# Reshaping a nanobody's interface with an ACT domain-containing protein

The starting design is a 119-residue nanobody that lies against strands and loops of its target, an ACT domain-containing protein from Alphaproteobacteria. All structures and binding changes described here are computed, not measured.

Target sequence: MAGTLFGGKKPRIVEINGVPIEAELNPFMLFVCNQDKPGFIGSLGVTLGNAGVNIASFNLGRTAPGADAIALVSLDQVVGADVLEKVRALPHVTQVMPLRF

Starting design: QVQLAETGGGLVQPGGARTLSCAASESISRFVYVGWYRQAPGKPRELVAEIFGDGDTNYGDSLKGRFTISRDNAANTVNLQMNNLAPEDTALYYCNAILLEGRKLNIYWGQGTQVTVSS

Structure prediction before any mutation:
């Protein structure tokens, strides 16, 4: 008997590592920590889009204005190491972790 | 709350092998993600290998074939087998794990274990 994230309502989370965020969990997600600077969302979107990766949803959390922020991004596919390196190289990005649920 | 402890580091000859172990205070079957990372002096931390809850694995560039990540449920560890080690593999190696606890995602890091490859 396997309980899967696909078997009914998707689980929702309300917090990552002490930072408030609301997101549905999806099979392919990207966890991104950044310094909450202007242009991050645009740069991330361009980077993923240039690699042919669709974003299904985009959820943000932060502890305070100007402090580090987190993004939890739902994707339609697994991203490869090459795309991860490009996201990790973006300005003000401090951590990128692919997640699977 | 969850604690990760890395073991297996130390001095190794070039061409040698090492197995690193990440022990956890919670059952590793509960982790949705476990990763091994490394950081050499003056360099950013980089992905070495990762294993997902479904058992799929991924490796840093050019490390697949030399390095293997696996779970050992009986020992409750996530292991990194490293073969054909070279001086460029010298680094502090970290275990990272992610756990879904109710409606929270919690991220844990170990303190690291040093691997030094010298001639």
């Amino acid at each position: 008997m396997a309980g899967t994230l696909f078997g009914g309502k998707k689980p929702r989370i309300v917090e990552i590592n002490g930072v408030p965020i609301e997101a549905e969990l999806n099979p392919f997600m990207l966890f991104v920590c950044n310094q909450d600077k202007p242009g991050f969302i645009g740069s991330l979107g361009v980077t993923l889009g240039n690699a042919g990766v669709n974003i299904a949803s985009f959820n943000l959390g932060r502890t305070a204005p100007g402090a580090d922020a987190i993004a939890l991004v739902s994707l339609d596919q697994v991203v490869g190491a090459d795309v991860l390196e490009k996201v990790r190289a973006l300005p003000h990005v401090t951590q990128v972790m692919p997640l699977r649920f | 709350q969850v604690q990760l402890a890395e073991t297996g580091g130390g001095l190794v000859q070039p061409g040698g092998a090492r197995t690193l172990s990440c022990a956890a205070s919670e059952s590793i079957s509960r982790f949705v993600y476990v990763g091994w990372y490394r950081q050499a002096p003056g360099k950013p931390r980089e992905l070495v290998a990762e294993i997902f809850g479904d058992g799929d694995t991924n490796y840093g560039d050019s490390l697949k074939g030399r390095f293997t990540i696996s779970r050992d449920n009986a020992a409750n560890t996530v292991n990194l087998q490293m073969n054909n080690l070279a001086p460029e593999d010298t680094a502090l190696y970290y275990c990272n794990a992610i756990l879904l606890e109710g409606r929270k995602l919690n991220i844990y890091w170990g303190q690291g274990t040093q691997v030094t490859v010298s001639s």

Numbering runs sequentially along each chain and follows no antibody scheme. The binder's third binding loop, CDR3, forms backbone hydrogen bonds with target Val14, Glu15 and Asn17 and sets hydrophobic side chains against the surface nearby. CDR1 touches target Met97 and Phe101, while CDR2 meets target Pro98 and forms salt bridges with target Arg100.

Each step makes replacements in the reference, the best design so far, and is judged against it.

## Step 1: V32I

Binder Val32, in CDR1, rests against target Phe101. Once V32I is made, the predicted interaction is about as strong as before. Isoleucine touches the same ring, and its extra carbon finds no new partner. The starting design remains the reference.

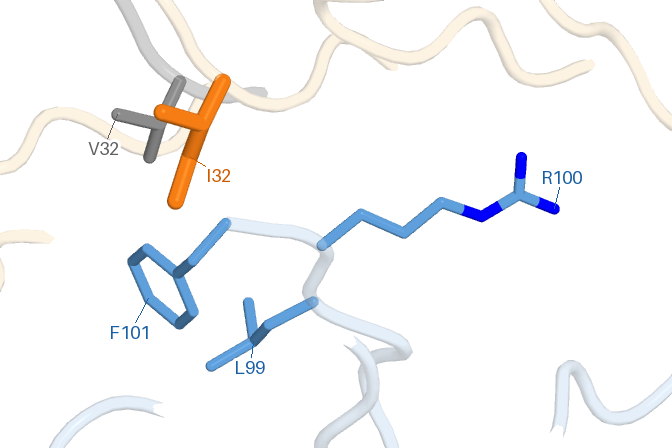
V32I beside target Leu99, Arg100 and Phe101, with the old side chain in gray, the new one in orange and target residues in blue. Here and below, any dashes link polar atoms that lie close in one sampled model; the description keeps to bonds found in a majority of the models.

## Step 2: Y59F/L100G/K104T/L105E

In CDR2, Tyr59 grazes target Ala81. In CDR3, Leu100 touches target Leu25, Lys104 pairs with target Glu15, and Leu105 lies against target Ile13, Ile16 and Phe101.

These replacements likely give a far poorer binder, which cannot be placed reliably on the target. Putting a charge in a hydrophobic site and removing a salt bridge are plausible causes, but their effects cannot be separated.

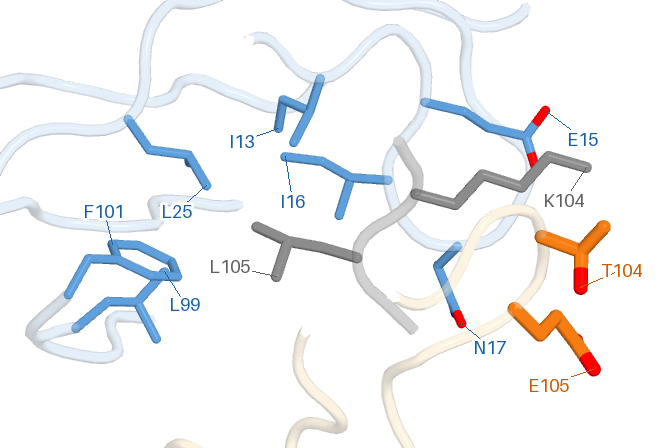
L105E and K104T laid onto the reference pose, near target Ile13, Glu15, Ile16 and Phe101.

## Step 3: L105V

Besides its hydrophobic contacts, binder Leu105 bonds backbone to backbone with target Glu15 and Asn17. When L105V is introduced, the modelled complex is weaker, so leucine stays.

Valine keeps the backbone bonds and still touches target Ile13 and Ile16, but loses Phe101. It may be too small for the site, even though binder Ile98 and Leu100 now reach target Leu99 and Phe101, respectively.

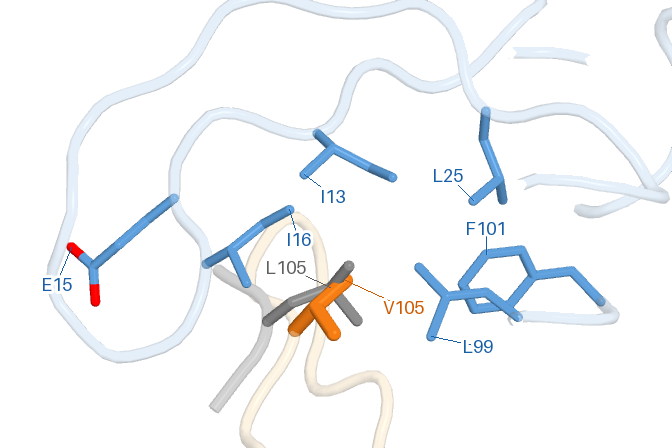
L105V among target Ile13, Ile16, Leu99 and Phe101.

## Step 4: I98L/I107Q

In CDR3, Ile98 touches target Met97, and Ile107 lies against target Asn17 and Phe31. The model suggests that I98L/I107Q greatly enhances recognition of the target, and this variant becomes the reference.

Leu98 reaches target Phe31 and Leu99 as well as Met97. Gln107 keeps a backbone bond to target Asn17, touches Met97 and hydrogen-bonds to target Gln95, which also gains bonds from binder Tyr37 and Asn96. Binder Leu105 loses target Phe101. Both the polar network and the broader packing of Leu98 may help, though this step cannot divide the credit.

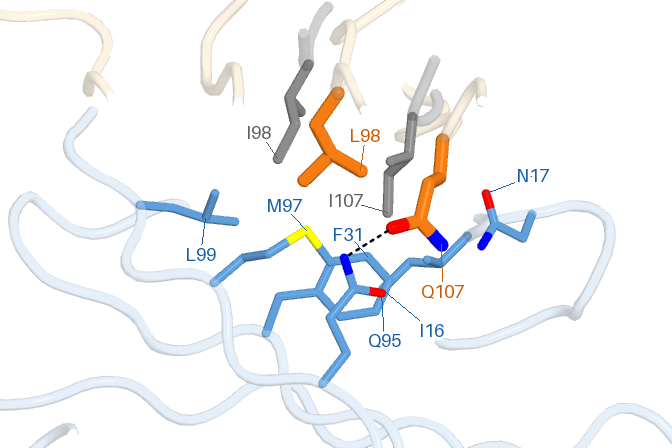
I107Q and I98L with target Asn17, Phe31, Gln95, Met97 and Leu99.

## Step 5: N58L/R103Y/L105T/N106S

Asn58, in CDR2, skims target Ala81, Leu84 and Arg88. In CDR3, Arg103 pairs its backbone with target Val14, Leu105 touches target Ile13, Ile16 and Phe31, and Asn106 brushes target Asn17.

The predicted outcome is a large loss of affinity, with no dependable structure for the complex. Small, polar threonine probably suits position 105 poorly, although the other replacements may contribute. None is kept.

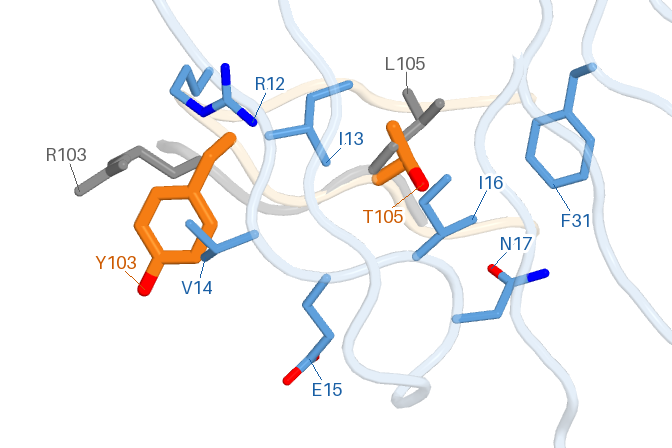
L105T and R103Y laid onto the reference pose, near target Ile13, Val14, Ile16 and Phe31.

## Step 6: L105I

Binder Leu105, still against target Ile13, Ile16 and Phe31, is exchanged for its isomer. Once L105I is made, the predicted interaction is strengthened, and the variant becomes the reference.

Ile105 retains the backbone bonds and target Ile13 and Ile16, but not Phe31. Binder Leu98 also loses target Leu99, and binder Gln107 loses target Met97, so the contacts do not explain the gain. Since isoleucine branches as valine does, valine's drawback was perhaps its size.

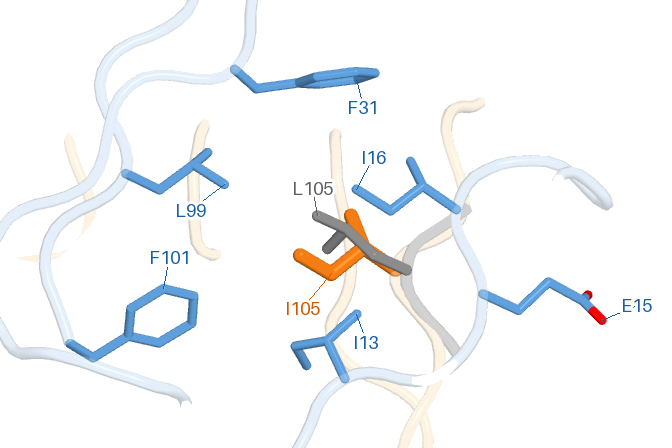
L105I among target Ile13, Ile16, Phe31 and Phe101.

## Step 7: K104R

Binder Lys104 forms a salt bridge with target Glu15. With K104R, the binder is likely on par with the reference. Arginine makes the same bridge, suggesting that either positive side chain serves. The reference keeps lysine.

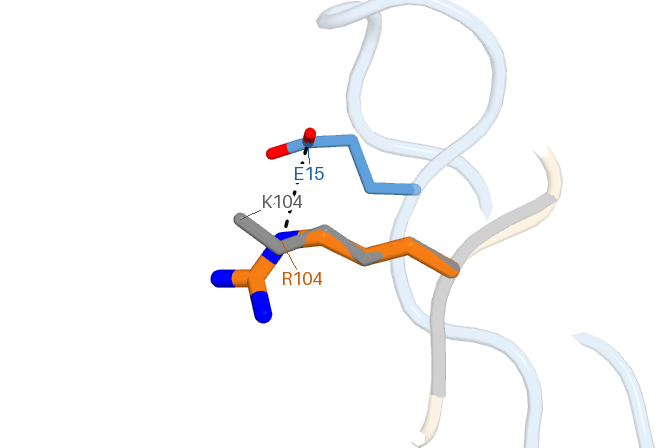
K104R beside target Glu15.

## Step 8: R103A/Q107D

Binder Arg103 lies along target Val14, and binder Gln107 bonds to target Asn17 and Gln95. When R103A/Q107D is introduced, the complex is predicted to be far weaker, and its arrangement is uncertain.

Alanine offers little surface for packing, while aspartate is shorter than glutamine and lacks its side-chain hydrogen-bond donor. Either change could be responsible, and both are dropped.

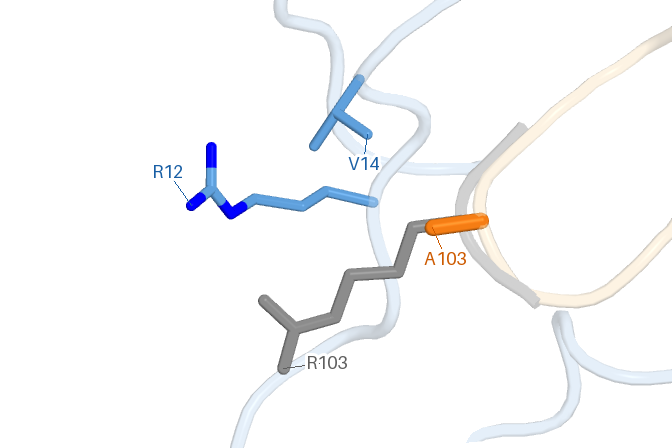
R103A beside target Arg12 and Val14.

## Step 9: Q107I

Binder Gln107, whose side chain bonds to target Gln95, returns to the original isoleucine. The model suggests that Q107I severely hinders recognition, so glutamine stays.

Ile107 keeps the backbone bond to target Asn17 and touches target Phe31, but cannot hydrogen-bond to Gln95. This single replacement isolates the value of glutamine, and implies that its polar contact is worth more here than hydrophobic packing.

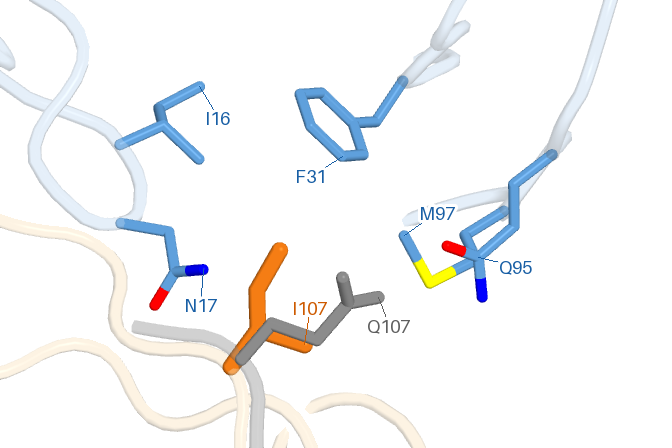
Q107I with target Asn17, Phe31 and Gln95.

## Step 10: F52L/N58S/L98Q/R103Y

In CDR2, Phe52 covers target Pro98 and Arg100, and Asn58 lightly meets the target's helix. In CDR3, Leu98 touches target Phe31 and Met97, and Arg103 adjoins target Val14.

For this set, the prediction is a steep fall in affinity, without a trustworthy binding geometry. Polar glutamine may be ill suited to the hydrophobic surroundings of position 98, but no single replacement can be blamed. The reference stands.

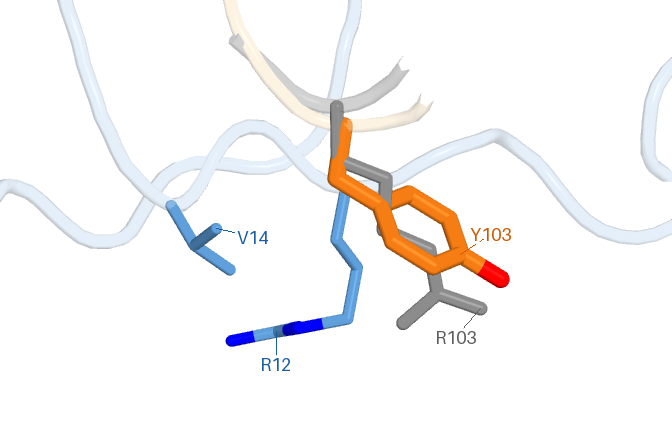
R103Y beside target Arg12 and Val14.

## Step 11: F52W/Q107W

Binder Phe52 contacts target Pro98 and Arg100, while binder Gln107 engages target Asn17 and Gln95. Once both become tryptophan, the predicted interaction is badly undermined, and the pair is discarded.

Trp52 trades target Arg100 for Leu99. Trp107 leans on target Ile16, Asn17 and Phe31 without glutamine's hydrogen bonds. Binder Tyr37 also loses target Gln95, and the reference's salt bridge from binder Glu50 to target Arg88 breaks. The bulky rings seem to disturb polar contacts beyond their own sites.

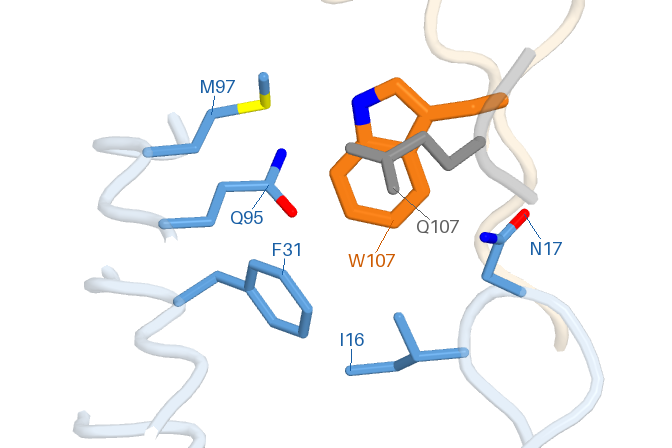
Q107W with target Ile16, Asn17, Phe31 and Gln95.

## Step 12: Y33F/R103Q

Tyr33, in CDR1, sits on target Met97 and Pro98, and binder Arg103 on target Val14. Y33F/R103Q likely makes a much poorer binder and is not carried forward.

Both new residues preserve these contacts, and Gln103 adds a hydrogen bond to the backbone of target Arg12. The contacts leave the loss unexplained, though the missing hydroxyl or positive charge could matter.

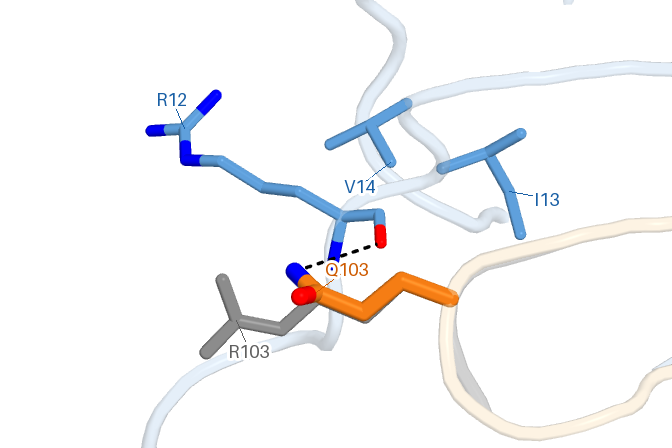
R103Q beside target Arg12, Ile13 and Val14.

## Step 13: Y33K/G53R/D56E/Q107I

Binder Tyr33 touches target Met97 and Pro98, and binder Gln107 bonds to target Gln95. In CDR2, Gly53 grazes target Arg100 and Asp56 forms a salt bridge with it. When these replacements are introduced, the modelled complex is much weaker, leaving the reference unchanged.

Lys33 keeps only target Met97, Arg53 finds no steady partner, and Glu56 touches target Arg100 without a salt bridge. Despite some new contacts elsewhere, the bridge to target Arg88 also goes. Ile107 again lacks the bond to target Gln95, which, judging from step 9, could alone account for a large loss.

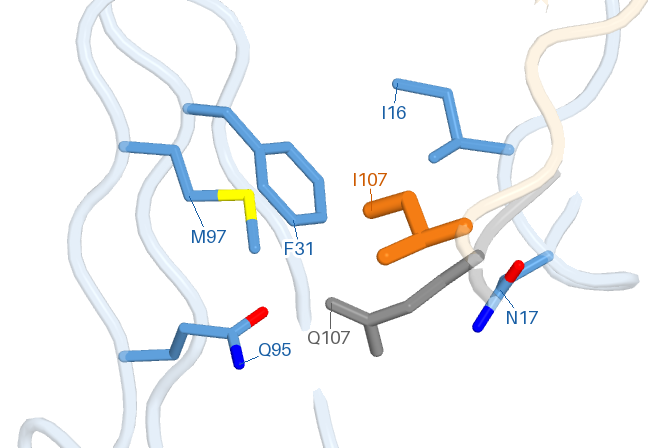
Q107I with target Asn17, Phe31, Gln95 and Met97.

## Step 14: V32N/Y33R/I105L/Q107I

In CDR1, Val32 touches target Phe101, and Tyr33 target Met97 and Pro98. In CDR3, Ile105 meets target Ile13 and Ile16, and Gln107 bonds to target Gln95. The model suggests that this set strongly hinders recognition, and it is set aside.

The binder shifts, leaving Asn32 and Arg33 with little hold on the target. Leu105 reaches target Phe101 and Ile107 finds hydrophobic partners, but positions 37 and 107 lose their bonds to target Gln95, and the bridge to target Arg88 disappears. Poorer CDR1 packing may add to the cost of removing Gln107.

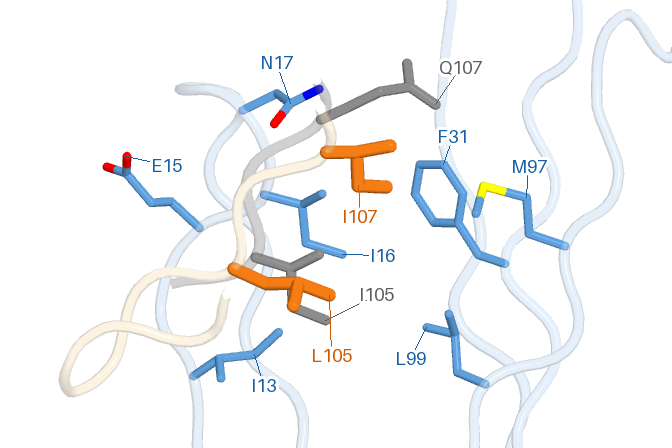
I105L and Q107I with target Ile13, Ile16, Asn17, Phe31 and Met97.

## Step 15: D54W/D56N/N96G/L100W

Binder Asp54 and Asp56 pair with target Arg100. In CDR3, Asn96 bonds to target Gln95, and Leu100 touches target Leu25 and Phe101.

The predicted result is a large drop in affinity, and the model settles on no clear placement. Removing both acids probably costs electrostatic attraction, but the lost Asn96 amide and the added bulk are also candidates. The reference is retained.

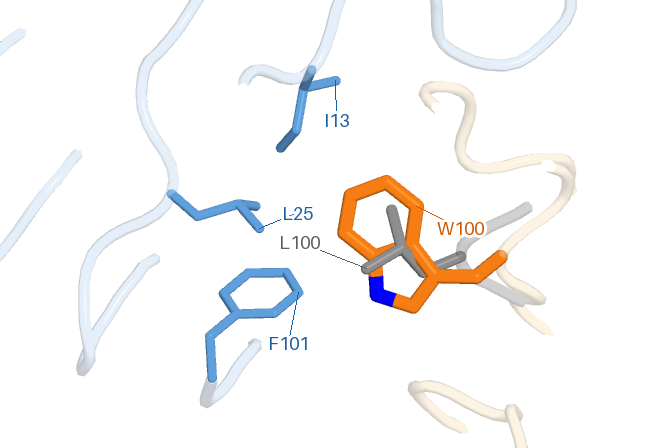
L100W near target Ile13, Leu25 and Phe101.

## Step 16: L100M/N106Y

Binder Leu100 rests on target Leu25 and Phe101, while binder Asn106 only brushes target Asn17. Once L100M/N106Y is made, the computed interaction is weakened, so neither replacement is kept.

Met100 and Tyr106 have the same partners as before, and framework Leu47 of the binder gains contact with target Arg88. Nothing in these contacts accounts for the decline, although flexible methionine may cost more to hold in place.

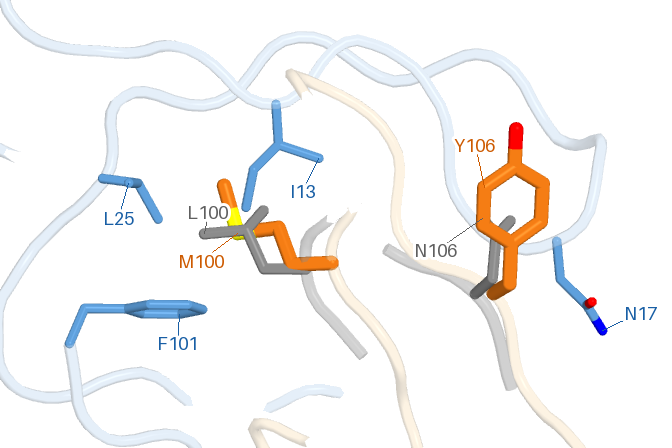
L100M and N106Y with target Asn17, Leu25 and Phe101.

## Step 17: I28V/V32I/F52L/K104R

In CDR1, Ile28 has no lasting contact with the target, and Val32 touches target Phe101. Binder Phe52 covers target Pro98 and Arg100, and binder Lys104 pairs with target Glu15. Together, these replacements likely give a better binder, which becomes the reference.

Val28 still has no steady partner, Leu52 and Arg104 keep their predecessors' contacts, and Ile32 adds target Leu99. Binder Tyr33 and Leu98 also reach Leu99, and binder Glu50 meets target Pro98, while binder Leu100 loses target Phe101.

Closer packing around target Leu99 may explain the gain. V32I and K104R each made little difference alone, which points to F52L, I28V or a combined effect.

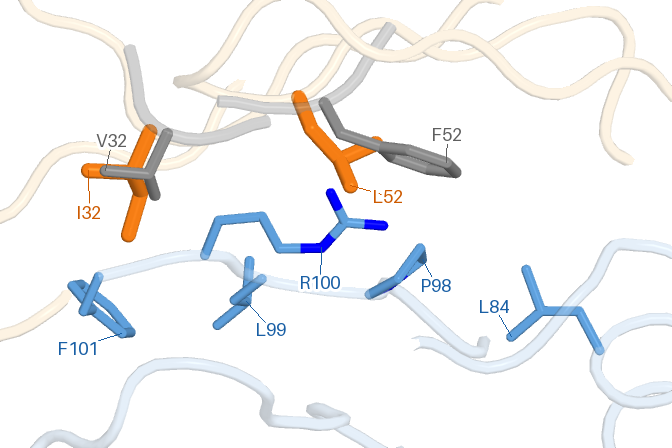
F52L and V32I with target Pro98, Leu99, Arg100 and Phe101.

## The resulting design: I28V/V32I/F52L/I98L/K104R/L105I/I107Q

The best design combines the replacements of steps 4, 6 and 17. It is predicted to bind far better than the starting design, and its interface is modelled with confidence.

Final sequence: QVQLAETGGGLVQPGGARTLSCAASESVSRFIYVGWYRQAPGKPRELVAEILGDGDTNYGDSLKGRFTISRDNAANTVNLQMNNLAPEDTALYYCNALLLEGRRINQYWGQGTQVTVSS

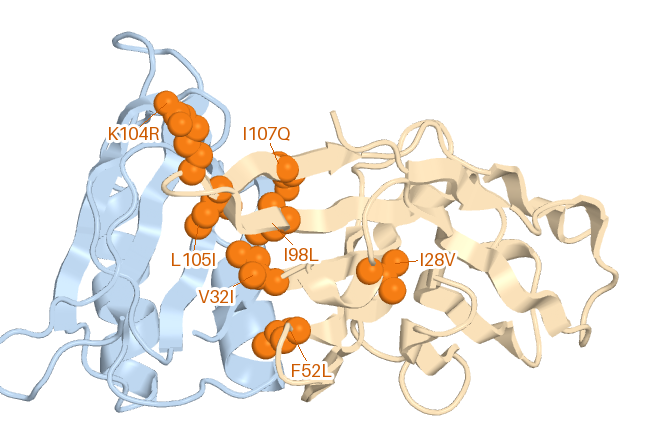
The whole final complex, with the target in pale blue, the binder in pale orange and side chains that differ from the start as orange spheres.

## What this target wants from a binder

The predictions most clearly favor glutamine at binder position 107, where it joins Tyr37 and Asn96 in hydrogen bonding to target Gln95. Nearby, the binder's backbone at 103 and 105 pairs with the target loop from Val14 to Asn17. Position 105 favors a medium-sized hydrophobic side chain, with isoleucine ahead of leucine and leucine ahead of valine.

The favored design covers the target's hydrophobic surface, formed by Leu25, Phe31, Met97, Pro98, Leu99 and Phe101, with binder Ile32, Tyr33, Leu52, Leu98 and Leu100. Complementary charges complete the interface: binder Asp54 and Asp56 face target Arg100, binder Glu50 faces target Arg88, and either lysine or arginine at 104 faces target Glu15.

The predictions argue against trading the hydrogen bond at binder position 107 for hydrophobic contact. More tentatively, because these changes appear only in combinations, they disfavor polar residues at 98 or 105, tryptophans at the tested sites, removal of the CDR2 aspartates, and replacement of Tyr33 or Arg103.